Client: My target is a PIN domain-containing protein from Pleurocapsales, possibly just one domain of it. Where does my minibinder sit?

Target: MKYLLDTHSLLWAVFEPDKLSTKAQKIISDQNNIICVSLISLWEISIKQNIGRLDIPKGFFEVVREGGFEMLSLTIPQIQQYRTLPLHHRDPFDRILVVQARQQKLILITRDSEISKYDVKIVKA

Starting binder: MSEEEQKKRLKRYFILDLIAFYFGYRRYKKNNLSEEDLVIIGKQELEEFLKKNGGIDREIVEEAFYDALKLLRRFVKLFEEEER

A model of the two together, with the target as the first chain:
Amino acid sequence: MKYLLDTHSLLWAVFEPDKLSTKAQKIISDQNNIICVSLISLWEISIKQNIGRLDIPKGFFEVVREGGFEMLSLTIPQIQQYRTLPLHHRDPFDRILVVQARQQKLILITRDSEISKYDVKIVKA
Amino acid sequence: MSEEEQKKRLKRYFILDLIAFYFGYRRYKKNNLSEEDLVIIGKQELEEFLKKNGGIDREIVEEAFYDALKLLRRFVKLFEEEER
């Protein structure tokens, strides 16, 4: 199965896996699964560090890059599809993740209940 | 699945397990786990994995583990330098 971590689920998976649901933790650690991380989540993290809203250990990006995740880049079709996404959720980072999950048929790991309003498969983080 | 993809997914398993142990230890003991103890604990995790997953080539599992351990040691070094 192929899964996409949202930004918070990524941070929990790396630093605080006991905050993830038992199901999400088993999915992320299972070597039979592909676990995707979007560069959009890394960008969100970098923005939050810049504005003082998140304190992340040095070396985090190296762990993500080298830690056996499948990295997703943002594509022009995804940017174009973002425009047509209904406004159930206002966070642009989460909205892009929804577009990526739909286009690539990924199951999104998230705790945000508003995401369930989109046509996307979810596992509660 | 190619050997390269299999090693990548095994590396993810080991690095996440080891980082969780490292930060769990820090949170509980209020102290950094020594590099020597990280290696000892990691090798125990490797052997437990090999016992449960005998269908996977041992060399592939070991390569993924030692790649994860190398990444962990680099991460821990940077993290602890940052905290000074």

Consultant: Its first and third helices cover a hydrophobic patch around target Val14, Val63 and Phe69, bordered by exposed loop backbone and several glutamates. Everything said here about structure and binding is computed, not measured. Each variant is compared with the parent, the best design so far.

Client: What comes of changing Arg9 to Asn in the binder's first helix?

Consultant: Predicted binding is improved, and this becomes the parent. Arginine hydrogen-bonds to the backbone of target Asn32, while asparagine bonds to that of Gln31 and Asn33. The short amide probably fits this loop better.

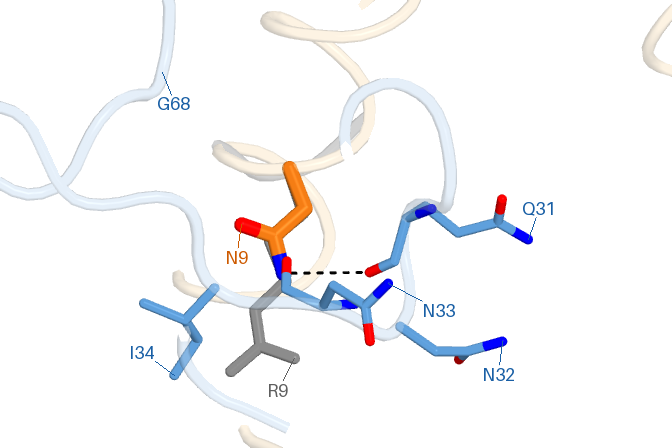
Arg9 to Asn near target Gln31, Asn32 and Asn33, with the old side chain gray, the new orange and the target blue. Here and below, any dashes link polar atoms that lie close in one sampled model; the text goes by what most predictions agree on, which may be fewer bonds.

Client: And Tyr13 to Lys with Phe23 to Leu, in the same helix?

Consultant: Predicted binding is unchanged, so the parent stays. Position 13 still meets target Ser29, and position 23 target Phe15. Neither contact seems to require an aromatic ring from the binder.

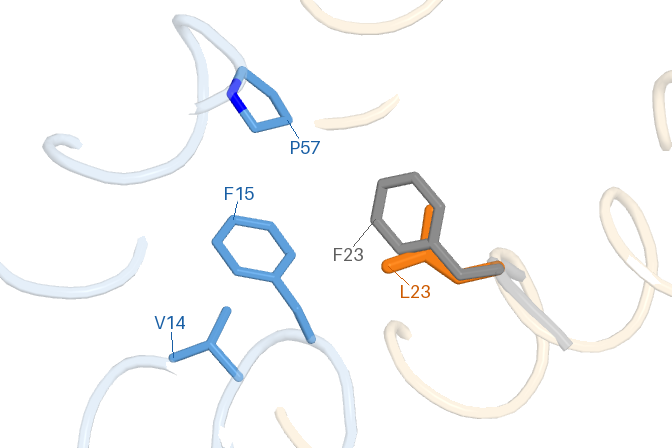
Phe23 to Leu beside target Val14, Phe15 and Pro57.

Client: What about neighboring Arg12 to Phe?

Consultant: Predicted affinity is far lower. Arginine hydrogen-bonds to the backbone of target Ile28, Asp30 and Asn33 while lying against Ile35, Gly68 and Phe69. A phenyl ring cannot donate those bonds, which may be why the variant cannot be placed reliably.

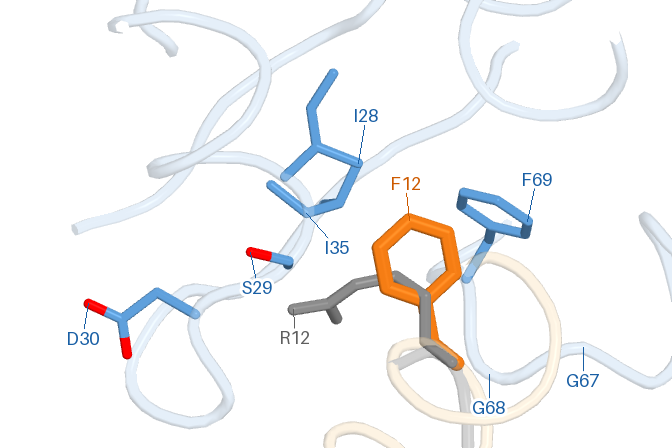
Arg12 to Phe, overlaid on the parent's pose, near target Ile28, Asp30 and Phe69.

Client: How about Lys8 to Arg in helix one, with Tyr66 to Glu in helix three?

Consultant: Expected binding stays about level, and neither is kept. Arg8 retains the contact with target Gly68 and adds a salt bridge to Glu70, without evident benefit. Binder position 66 has no lasting target contact either way.

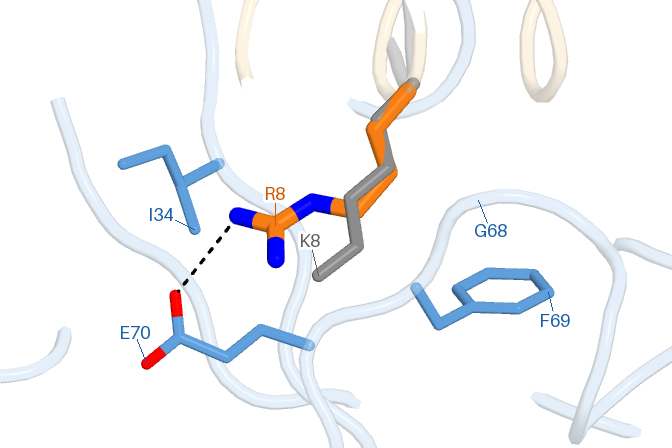
Lys8 to Arg beside target Gly68 and Glu70.

Client: What does Gln6 to Leu do, early in helix one?

Consultant: It is expected to help, and joins the parent. Glutamine has no settled partner, whereas leucine rests against target Gln31. Even a polar side chain offers carbon surface, which leucine plausibly covers.

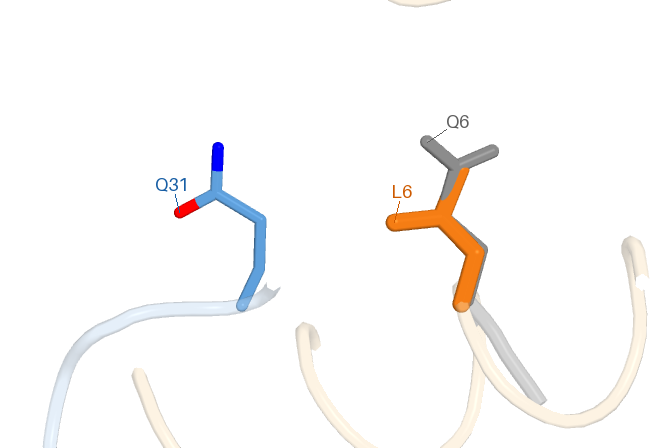
Gln6 to Leu beside target Gln31.

Client: And Glu5 to Gln, next door?

Consultant: Predicted affinity is much the same, so Glu5 stays. Glutamine removes a negative charge near target Glu70 and touches Ile34, suggesting that the repulsion costs little.

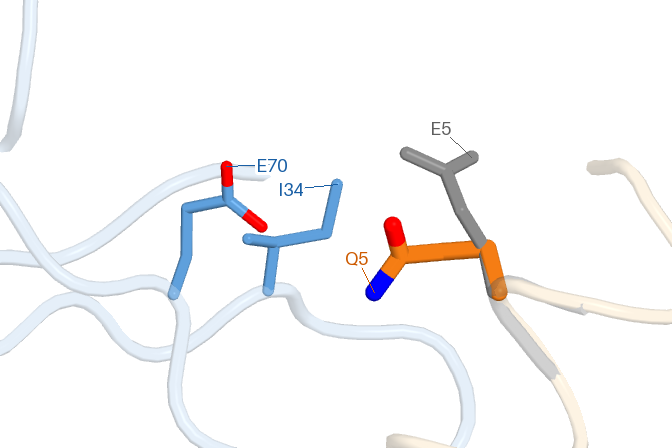
Glu5 to Gln near target Ile34 and Glu70.

Client: In helix three, what about Leu78 to Lys?

Consultant: Predicted binding is unchanged, and the parent stands. Leucine only grazes target Lys58, Gly59 and Glu62. Lysine forms a salt bridge with Glu62, but competition from water may limit its value.

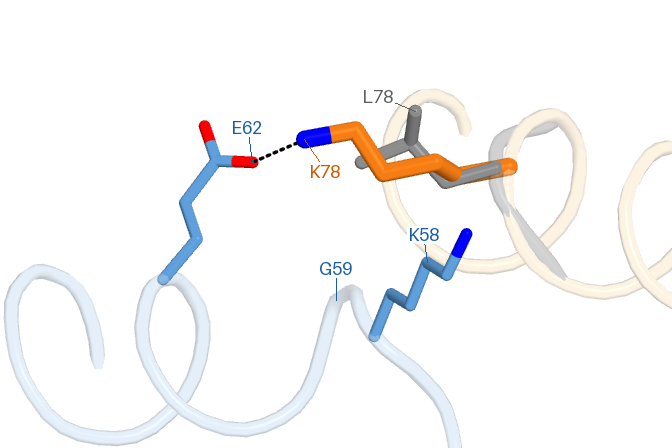
Leu78 to Lys near target Lys58, Gly59 and Glu62.

Client: Suppose I change Leu10 to Ser in helix one and Asn53 to Thr in a loop?

Consultant: That is expected to be a weaker binder, and is dropped. Leu10 sits against target Gln31, which serine hardly reaches, and Thr53 loses asparagine's faint touch there. Lost hydrophobic cover is a plausible cause, though the changes cannot be separated.

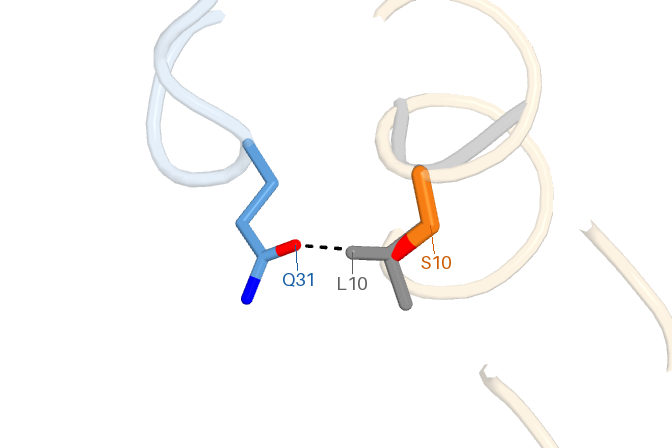
Leu10 to Ser beside target Gln31.

Client: What of Arg12 to Ser with Leu16 to Val, both in helix one?

Consultant: Predicted binding is greatly reduced, with no trustworthy placement on the target. Serine is probably too short for arginine's backbone bonds, and valine may fall short of target Val14 and Phe69, which leucine contacts. Either or both could be responsible.

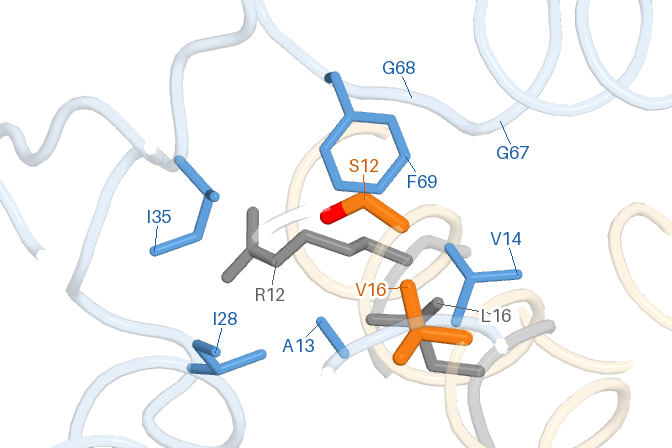
Arg12 to Ser and Leu16 to Val near target Val14, Ile28 and Phe69.

Client: And Ile15 to Val, on that helix too?

Consultant: It makes little difference to predicted affinity and is not kept. Both side chains lie against target Gly67, so isoleucine's extra carbon appears dispensable.

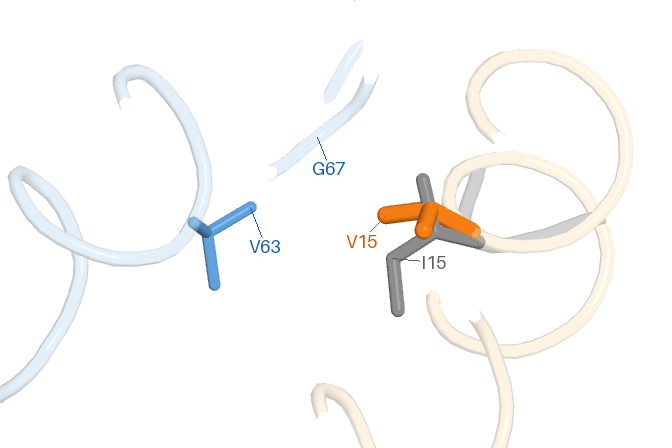
Ile15 to Val near target Val63 and Gly67.

Client: How does Arg74 to His fare in helix three?

Consultant: Predicted binding is essentially unchanged, so arginine remains. Its salt bridge to target Glu62 becomes a hydrogen bond, which apparently serves about as well.

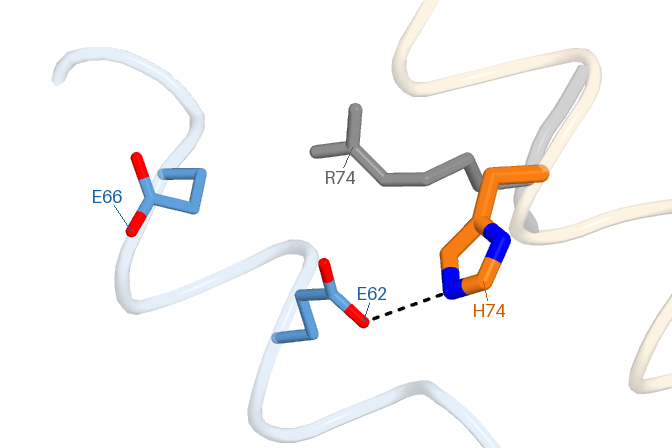
Arg74 to His near target Glu62 and Glu66.

Client: And adjacent Phe75 to Tyr?

Consultant: That is expected to hurt badly. The ring still contacts target Pro57, Gly59 and Val63, and the new hydroxyl bonds to the backbone of Val14. However, binder Leu16 and Ile19 both lose target Val14, and Ile19 also loses Val63. Accommodating the hydroxyl seems to disturb the hydrophobic center, outweighing new contacts elsewhere.

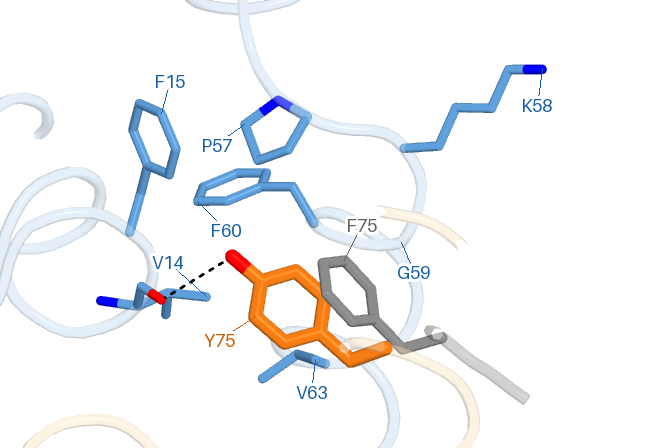
Phe75 to Tyr among target Val14, Pro57, Gly59 and Val63.

Client: What happens with Leu16 to Ala?

Consultant: Predicted affinity is much lower. Alanine reaches neither target Val14 nor Phe69, and binder Ile19 loses target Val63. The small side chain probably leaves a gap over the hydrophobic patch, so leucine stays.

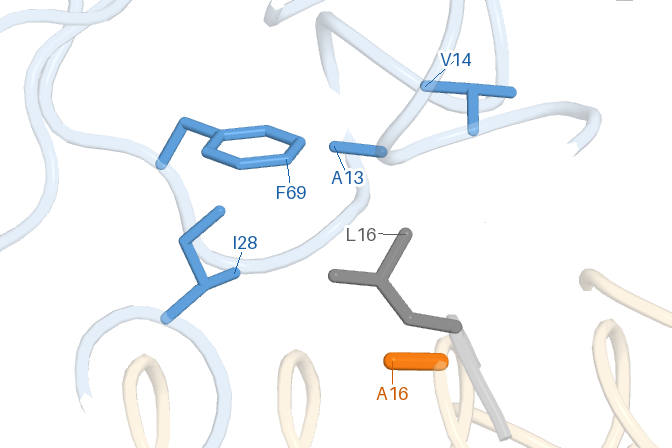
Leu16 to Ala near target Val14 and Phe69.

Client: And Arg12 to Leu?

Consultant: This is expected to be a far weaker binder. Leucine preserves contact with target Ile35, Gly68 and Phe69, and its backbone bonds to Gly67, but the bonds to Ile28, Asp30 and Asn33 vanish. Filling the space is apparently insufficient without arginine's hydrogen-bond donors.

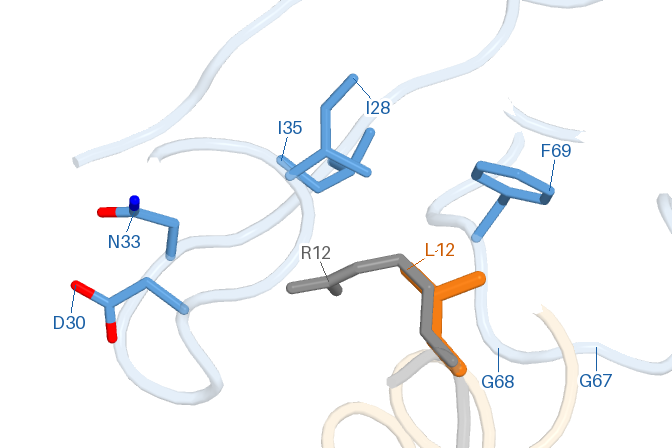
Arg12 to Leu among target Ile28, Asp30, Asn33 and Phe69.

Client: What about combining Tyr13 to Lys with Leu78 to Lys?

Consultant: Predicted binding is improved, and both enter the parent. Lys78 again pairs with target Glu62, Lys13 touches target Ser29 more lightly than tyrosine does, and binder Phe49 gains contact with target Gln31. Each change appears in an earlier neutral variant. Small effects may add up, but the contacts do not settle why.

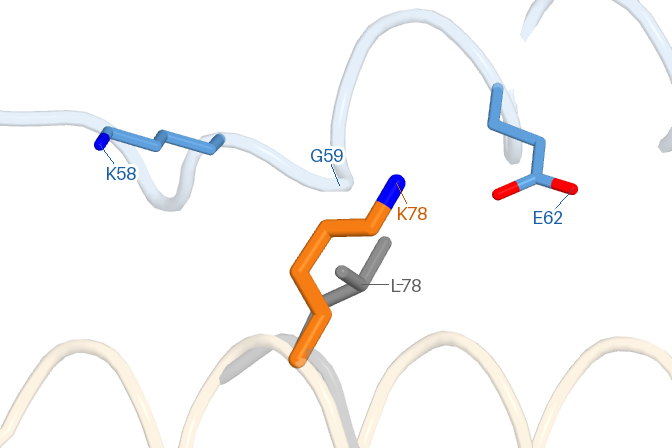
Leu78 to Lys beside target Lys58, Gly59 and Glu62.

Client: And the binder's Asn32 to Pro in a loop, with Ile40 to Gln in helix two?

Consultant: Predicted affinity holds level, and neither is adopted. These positions make no persistent contact with the target before or after.

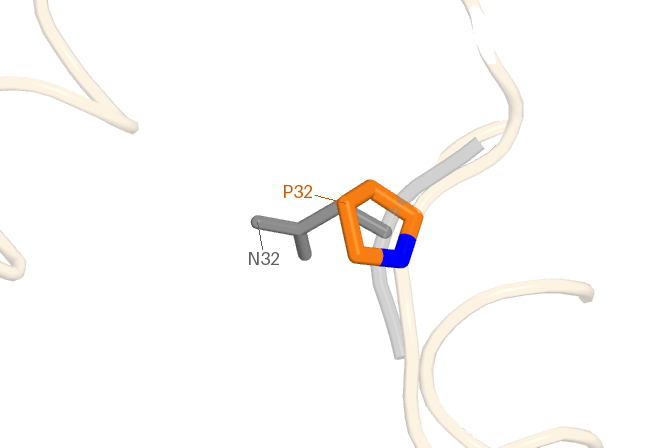
Binder Asn32 to Pro, with no target residue close enough to show.

Client: How about Leu6 to Lys, with Leu71 to Glu in helix three?

Consultant: Predicted binding is sharply reduced. Lys6 gives up target Gln31. Leu71 contacts target Glu62, Val63 and Glu66, whereas glutamate retains only Glu66, bringing like charges together. Repulsion and lost packing could both contribute, in unknown shares.

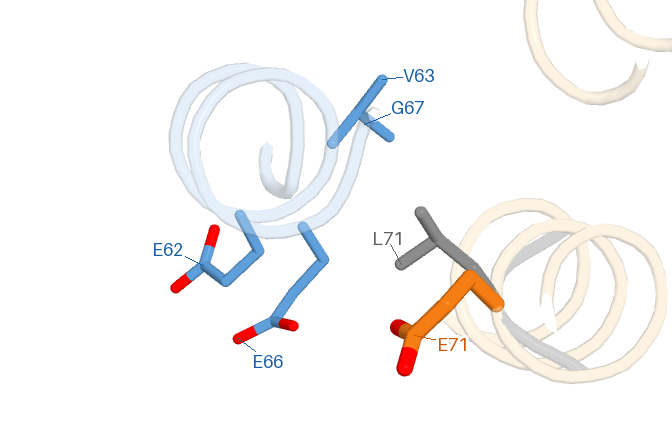
Leu71 to Glu near target Glu62, Val63 and Glu66.

Client: What does Glu5 to Ala do?

Consultant: It is expected neither to help nor to hurt, so the parent stays. Glutamate here touches target Ile34 and alanine does not, suggesting that the contact is minor.

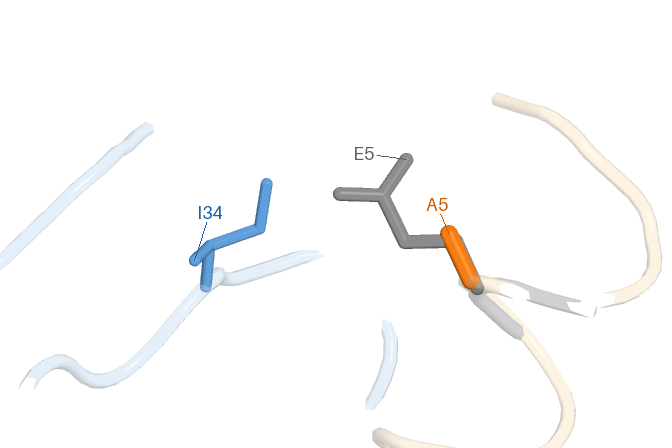
Glu5 to Ala near target Ile34.

Client: And Asn53 to His, in its loop?

Consultant: Predicted binding is unchanged, and histidine is not kept. Both residues merely brush target Gln31.

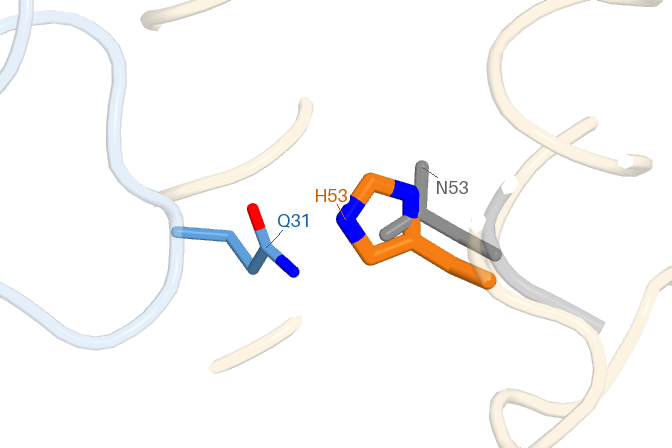
Asn53 to His near target Gln31.

Client: Which design is best overall?

Consultant: The one carrying Gln6 to Leu, Arg9 to Asn, Tyr13 to Lys and Leu78 to Lys. Its predicted affinity is far higher than the starting design's, and its interface is modelled with confidence.

Final binder: MSEEELKKNLKRKFILDLIAFYFGYRRYKKNNLSEEDLVIIGKQELEEFLKKNGGIDREIVEEAFYDALKLLRRFVKKFEEEER

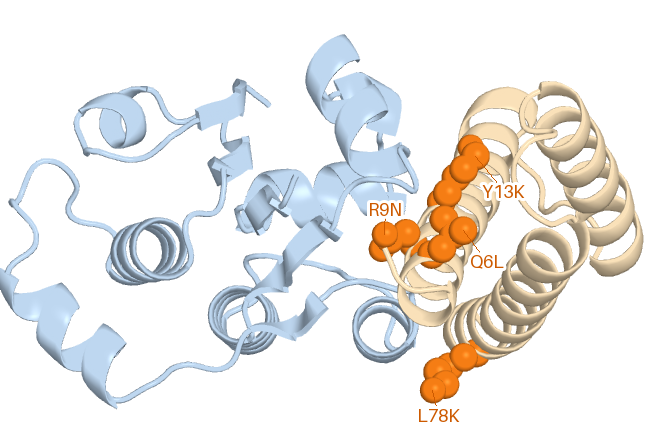
The final complex, with the target pale blue, the binder pale orange and the changed side chains as orange spheres.

Client: So what does this target want from a binder?

Consultant: The predictions favor Arg12 donating hydrogen bonds to the target's backbone, beside a hydrophobic center with full-sized Leu16 and hydroxyl-free Phe75. Around target Gln31, they favor a short amide at binder position 9 and leucine at 6, probably at 10 too. Near the target's glutamates, binder position 71 is probably best left hydrophobic, and Lys78 is favored in combination with Lys13.

They argue against replacing Arg12, shrinking Leu16, adding a hydroxyl at 75 and, less certainly, placing negative charge at 71. Binder positions 5, 8, 15, 23 and 74 tolerate the changes tried. An added salt bridge or hydrogen bond does not by itself promise higher predicted affinity, especially if it costs packing against target Val14 and Val63.